Substitutions in a minibinder against a HicB-like antitoxin

The target was a HicB-like antitoxin domain-containing protein from a Rhodospirillales toxin-antitoxin system.

Target sequence: MHCTYPAVIETDDEGGFSAYFPDLPGCAAAGETVEACYADAGPALALHLRGMIADGEPLPPATTLHAVTPDPDVRVAAVLLVSADVSGKRTRINVTMDSAVLAAIDAVTTNRSAFLADAAMEALKRRSSA

Starting binder: MEERILELLKAGKMEEVEEALREFVKQGPSKEEIEEFLEYIMNAFGVDEELRKQAIKAVYAIARNPERTVKELFGILKFIRNHYGR

All structures and binding effects here came from computer prediction, not laboratory measurement.

In step 1, the N82W variant was predicted to gain affinity for the target. Asn82, in the binder's fifth helix, had reached only target Glu57. Tryptophan lay across target His48, Gly51, Met52, Asp55 and Glu57 and hydrogen-bonded to Asp55, so its broad ring probably buried surface that asparagine left exposed. This became the best design so far.

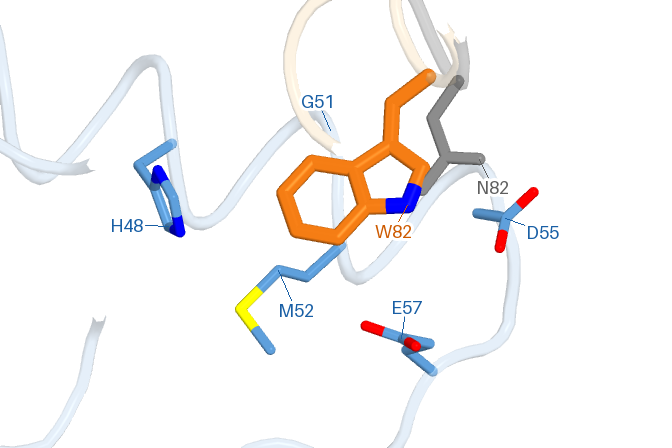
N82W, with the old binder overlaid on the new pose, shows the old side chain in gray, the new in orange, and target His48, Gly51, Met52, Asp55 and Glu57 in blue. These views use one predicted model apiece and draw its polar contacts as dashes; a bond that most other predictions lack is treated as absent in the text.

Step 2, N65Y, left the predicted stability of the complex about unchanged. The binder's loop asparagine had grazed target Asp71, while tyrosine rested against Asp71 and Pro72. The extra contact apparently added little, and Asn65 stayed.

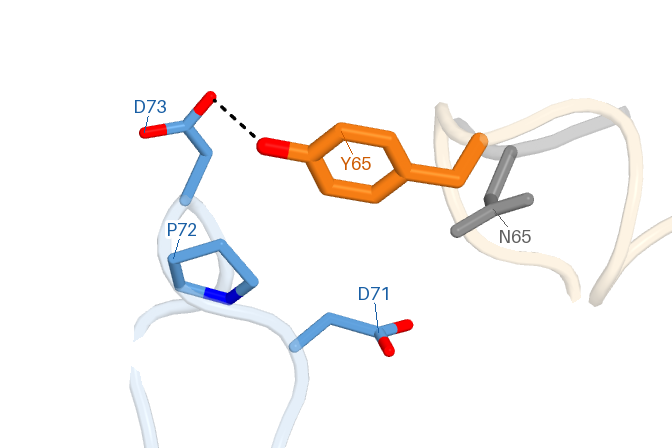
N65Y is shown beside target Asp71, Pro72 and Asp73.

With A58L/K78L in step 3, the modelled grip weakened. Leu58, in the binder's fourth helix, met target Gly26 and Ala28, where alanine had only brushed Ala28. Leu78 gave up lysine's faint contact with target Glu57, and binder His83 stopped packing against target Leu47. Either substitution could have been responsible, and neither was kept.

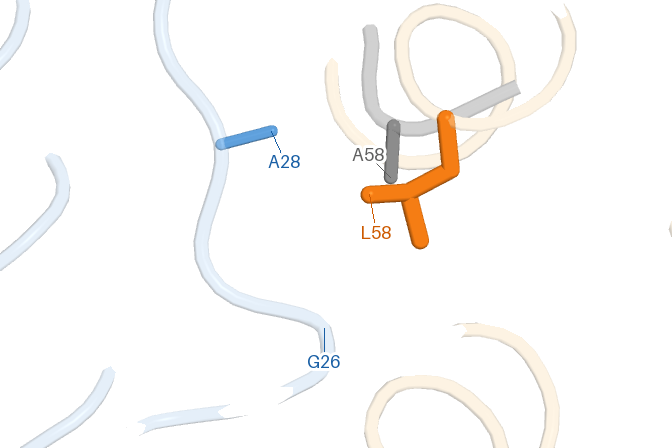
A58L is shown with target Gly26 and Ala28.

Following Q54I/I76N/R86D in step 4, the target was expected to be bound worse than by the best design so far. Ile54 touched target Leu47 but could not make glutamine's hydrogen bond to the target's Ala28 backbone. Binder position 76 still only skimmed target Gly26, and position 86 made no lasting contact. The lost bond was one possible cost in this discarded trio.

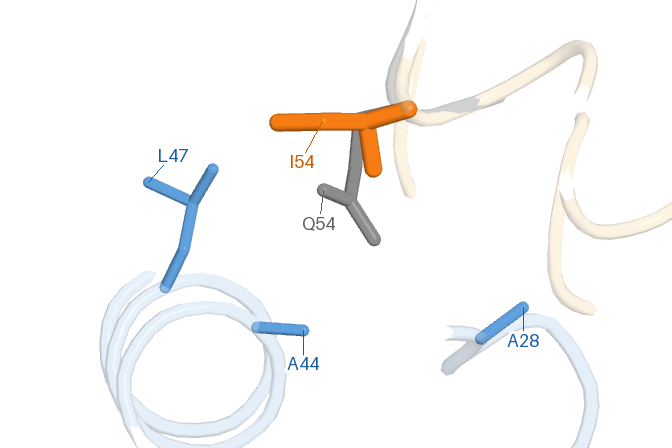
Q54I is shown near target Ala28, Ala44 and Leu47.

In step 5, the I76M/K78H/F79H variant lost a great deal of predicted affinity. Met76 sat closer to target Gly26, and His78 stayed marginal. Binder Phe79 had leaned on target Leu47 and His48, whereas histidine hardly reached His48 and Gly51, and neighboring Trp82 lost target His48 and Met52. A more polar ring may have loosened this patch, though it was not tested alone.

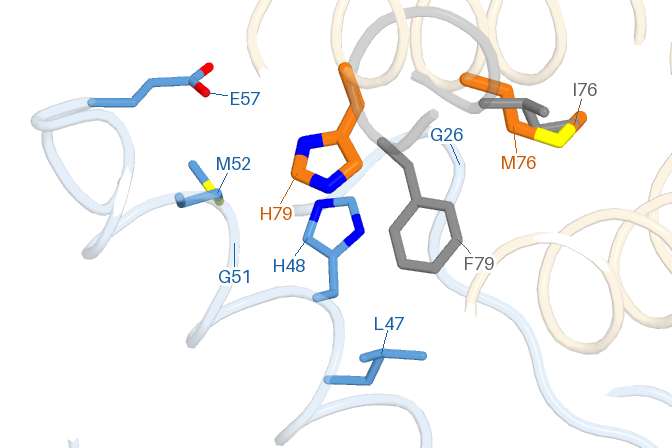
F79H and I76M are shown with target Gly26, Leu47, His48 and Gly51.

Step 6, Q54T/H83F, strongly destabilized the modelled complex. Thr54 lost the bond to target Ala28. Binder His83 had nestled against target Leu47 and hydrogen-bonded to its backbone, which phenylalanine's ring cannot do, and Phe83 found no stable contact. The binder shifted, breaking its Arg68 salt bridge to target Glu10. The two polar side chains may have helped fix its position.

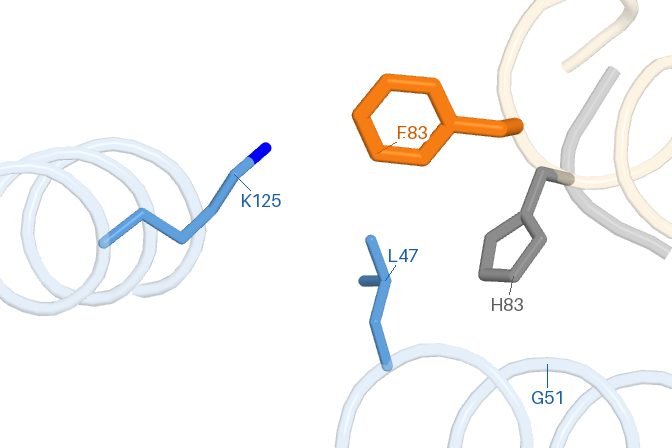
H83F is shown with target Leu47, Gly51 and Lys125.

With R68Y/I76Q in step 7, the predicted grip was far worse, and the binder could not be placed reliably. Binder Arg68 had paired with target Glu10 and lain against Tyr20, while Ile76 had been peripheral. Removing the charge might have mattered, but no new contacts could be trusted.

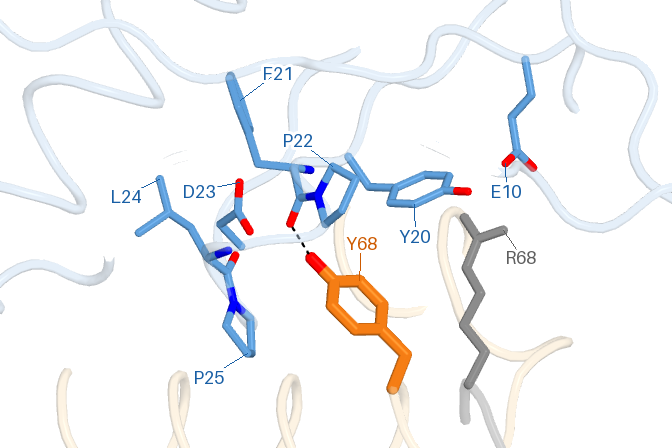
R68Y is shown near target Glu10, Tyr20 and Pro25.

Following K57Y/R68I in step 8, the target was predicted to be bound far worse, again without a dependable pose. Binder Lys57 had run along the target's Ala28, Ala29 and Ala30 strand and formed a salt bridge with Asp40. Tyrosine may have been too bulky there, although this step also shared the loss of Arg68 with the previous one.

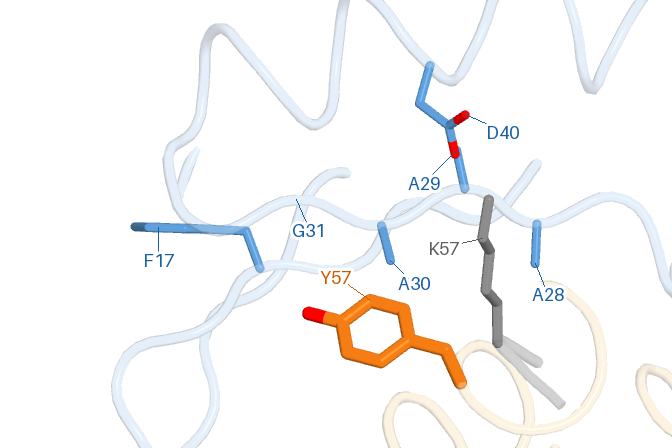
K57Y is shown with target Ala28, Ala29, Ala30 and Asp40.

In step 9, the F79I variant lost predicted affinity. Isoleucine kept target His48 and exchanged Leu47 for Gly26. As it was still hydrophobic, shape was the likelier problem, since a side chain that branches next to the backbone fits a helix less comfortably. Binder Phe79 stayed.

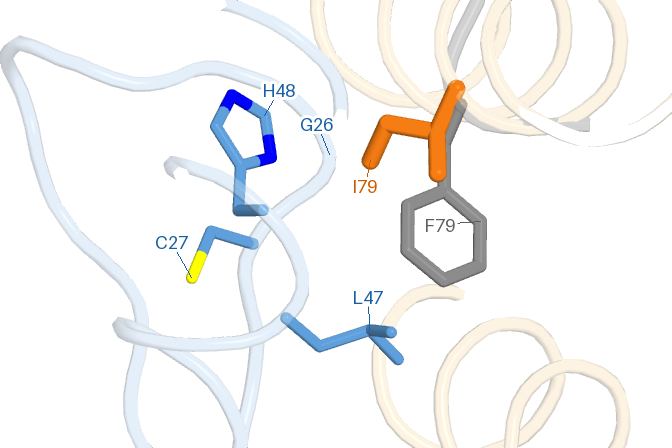
F79I is shown with target Gly26, Leu47 and His48.

Step 10, A61V/K71E, greatly stabilized the computed complex. Ala61, in the binder's fourth helix, had scarcely reached target Glu10, whereas valine settled against Tyr20. Glu71 touched target Pro25 just as lysine had. Binder Gln54, Tyr60 and Arg64 gained contact with target Leu47, Ala30 and Glu10, respectively, while Arg68 lost its salt bridge. Valine covering the aromatic ring was an appealing explanation, but the charge reversal could also have contributed. Both went into the new best design so far.

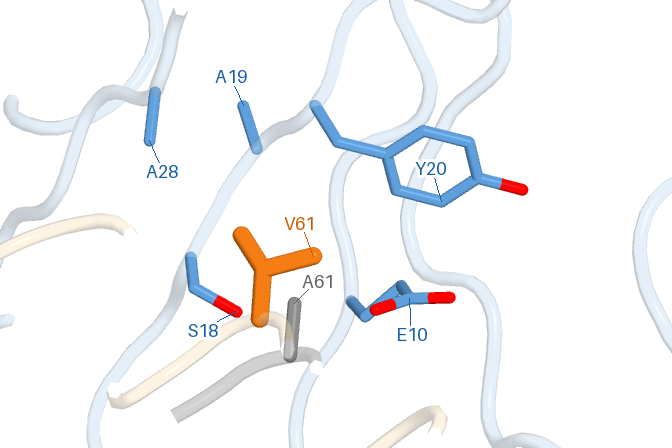
A61V is shown with target Glu10, Ser18, Tyr20 and Ala28.

With Q54M/A58L in step 11, the modelled grip was worse. Met54 kept glutamine's contacts with target Ala44 and Leu47 and traded the backbone hydrogen bond for packing against Cys27 and Ala28. Leu58 pressed against target Gly26 and Ala28. However, binder Tyr60, Phe79 and Trp82 lost target Ala30, Leu47 and His48, respectively, suggesting that the added bulk disturbed the fit. The pair was set aside.

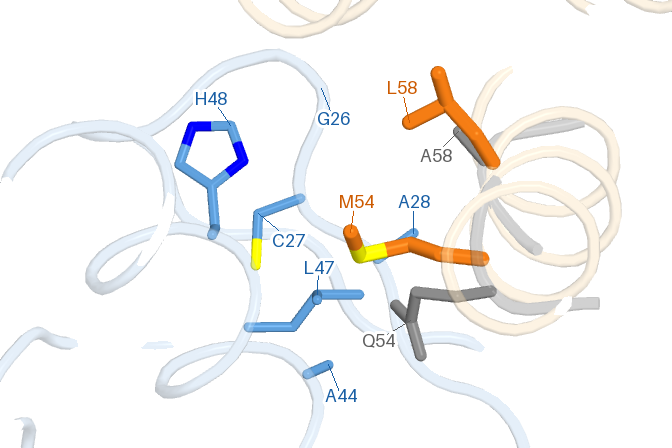
Q54M and A58L are shown with target Gly26, Cys27, Ala28, Ala44 and Leu47.

Following A58L alone in step 12, the target was expected to be bound worse. Leucine again covered target Gly26 and Ala28, but binder Gln54 lost its backbone bond, and Tyr60 and Trp82 lost the same contacts as before. With these neighbors, leucine seemed to cost more than it supplied.

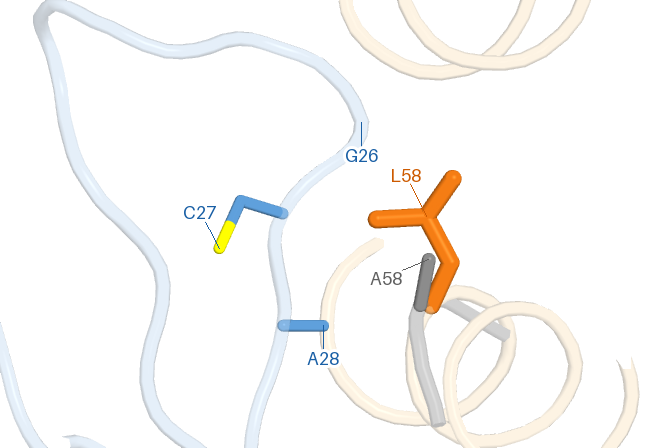
A58L is shown beside target Gly26, Cys27 and Ala28.

In step 13, the Q27S/W82N variant lost predicted affinity. Binder position 27, in the second helix, had no persistent target contact either way. Asn82 retained only target Gly51 and Asp55, and a new salt bridge from binder Lys78 to target Glu57 did not compensate. Together with step 1, this pointed to the value of the large ring.

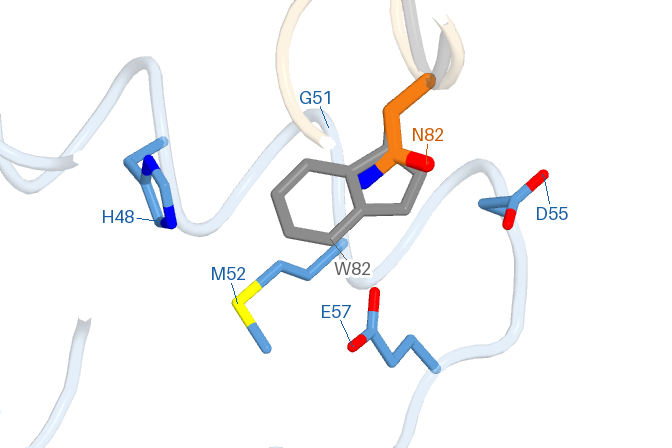
W82N is shown with target His48, Gly51, Met52, Asp55 and Glu57.

Step 14, Q54M/R64S, severely destabilized the predicted complex and left the pose uncertain. Binder Arg64 had stretched along target Glu10 and Thr11, formed a salt bridge with Asp12, and hydrogen-bonded to Ser18 and the backbone of Gly15 and Gly16. Serine lacks the reach and charge for that network. Since Met54 had allowed a defined pose in step 11, R64S was the stronger suspect.

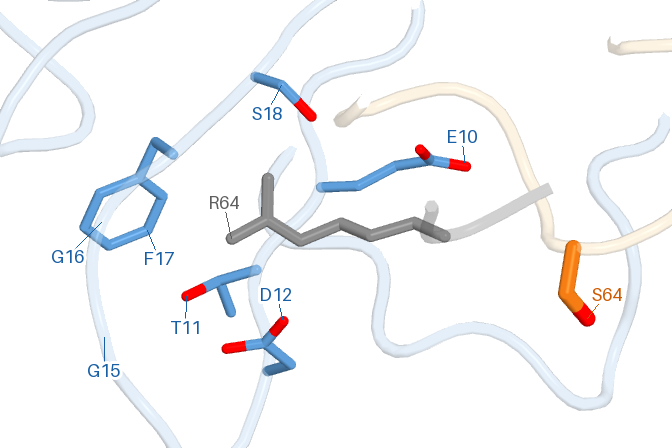
R64S, overlaid on the earlier design's pose, is shown with target Glu10, Asp12, Gly15, Gly16 and Ser18.

With F79L in step 15, the modelled grip was about the same. Leucine held target His48 and let go of Leu47, which binder Glu50 picked up. An aromatic ring thus seemed unnecessary at position 79, but the best design so far stayed unchanged.

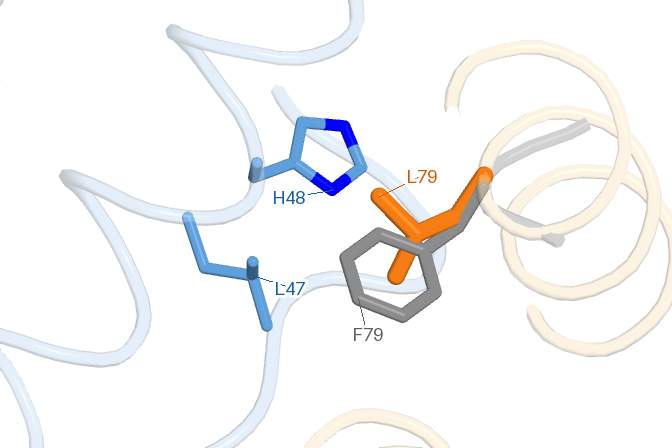
F79L is shown beside target Leu47 and His48.

Following E2K/Q54M/A58L in step 16, the target was predicted to be bound worse. Binder position 2, in the first helix, stayed off the interface. Met54 met target Cys27 and Leu47, and Leu58 met Gly26 and Ala28, while binder Trp82 lost target His48 and Gly51. The remote charge change did not rescue the pair.

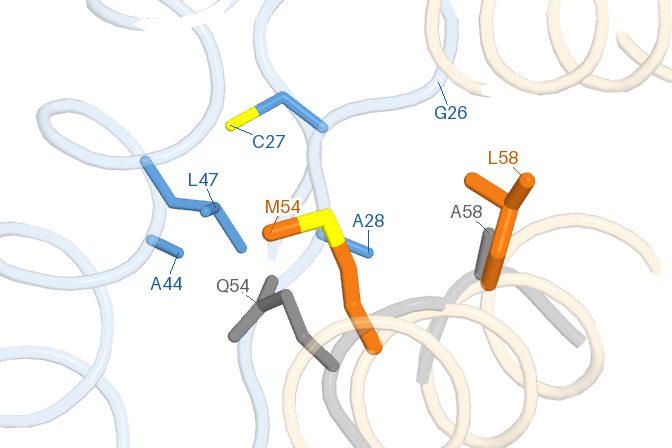
Q54M and A58L are shown near target Gly26, Cys27, Ala28 and Leu47.

In step 17, the Q54M/A58L/F79L variant gained predicted affinity. Met54 and Leu58 made the same contacts as in step 11, and Leu79 rested on target His48. Binder Trp82 lost His48 but gained a hydrogen bond to target Asp55, and binder His83 reached target Arg50. F79L had been neutral alone, yet it turned an unfavorable pair into an improvement. Perhaps the smaller side chain made room for the larger two, though the contacts did not establish that. All three were carried forward.

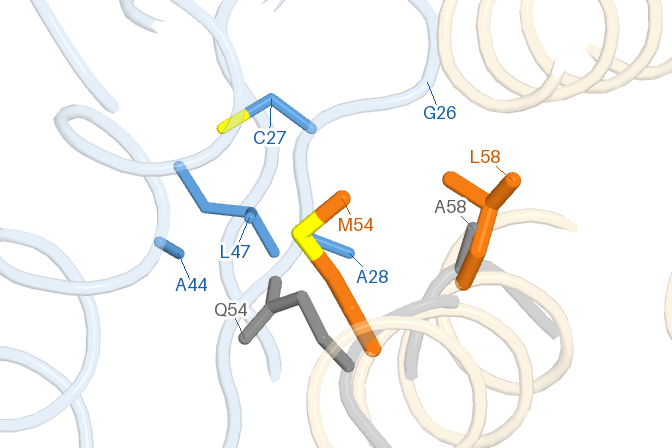
Q54M and A58L are shown against target Gly26, Cys27, Ala28, Ala44 and Leu47.

Step 18, L51I/K57A, left the computed stability essentially unchanged. Binder position 51 remained at the fringe of target Leu47. Ala57 still lay along the target's Ala28 to Ala30 strand without the Asp40 salt bridge, suggesting that this charge pair was dispensable. Neither substitution was adopted.

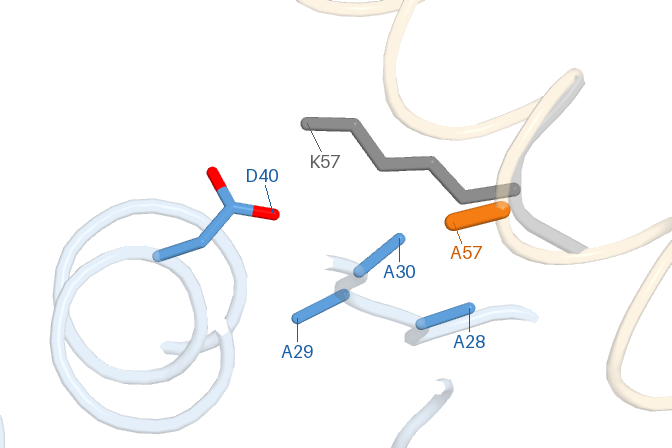
K57A is shown with target Ala28, Ala29, Ala30 and Asp40.

With K57F/R64Y in step 19, the predicted grip was far worse, with no credible pose. Tyrosine could not reproduce binder Arg64's charged network around target Asp12, and Phe57 may have crowded the target's alanine strand. Their effects could not be separated.

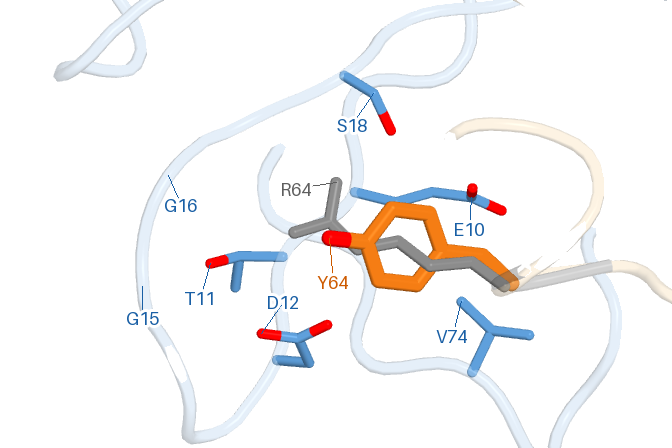
R64Y, overlaid on the earlier design's pose, is shown with target Glu10, Thr11, Asp12 and Ser18.

The overall best was the step 17 design, carrying Q54M/A58L/A61V/K71E/F79L/N82W. It had a confidently modelled interface and was predicted to bind far better than the starting binder.

Final sequence: MEERILELLKAGKMEEVEEALREFVKQGPSKEEIEEFLEYIMNAFGVDEELRKMAIKLVYVIARNPERTVEELFGILKLIRWHYGR

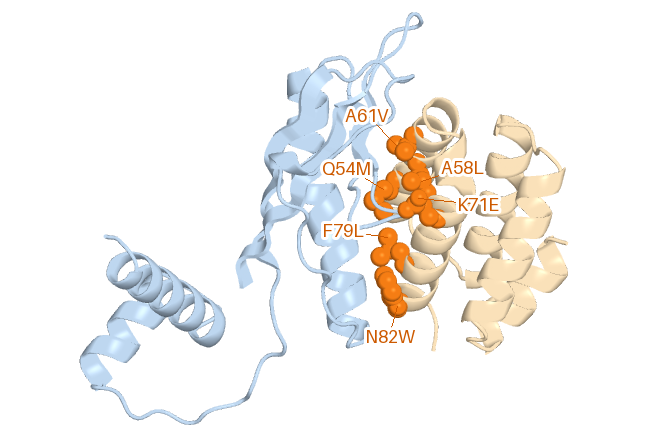
The final complex is shown with the target in pale blue, the binder in pale orange, and side chains that differ from the start as orange spheres.

Overall, the predictions favored a binder that gripped through its fourth and fifth helices. The clearest preference was tryptophan at binder position 82, spread over the target from Gly51 to Glu57. Valine at 61 against target Tyr20 was favored together with glutamate at 71 beside target Pro25. Methionine at 54 and leucine at 58 suited the target surface around Gly26, Ala28 and Leu47, but only with leucine replacing phenylalanine at 79.

The predictions also favored keeping binder Arg64 at the target's acidic Asp12 loop, Arg68 against target Tyr20, and His83 bonded to the target's helix backbone, although these were only ever replaced alongside other substitutions. Binder position 57 accepted lysine or alanine, whereas both variants with an aromatic residue there fared very poorly. Other things to avoid were isoleucine and probably histidine at 79, and extra bulk at 54 and 58 while Phe79 remained.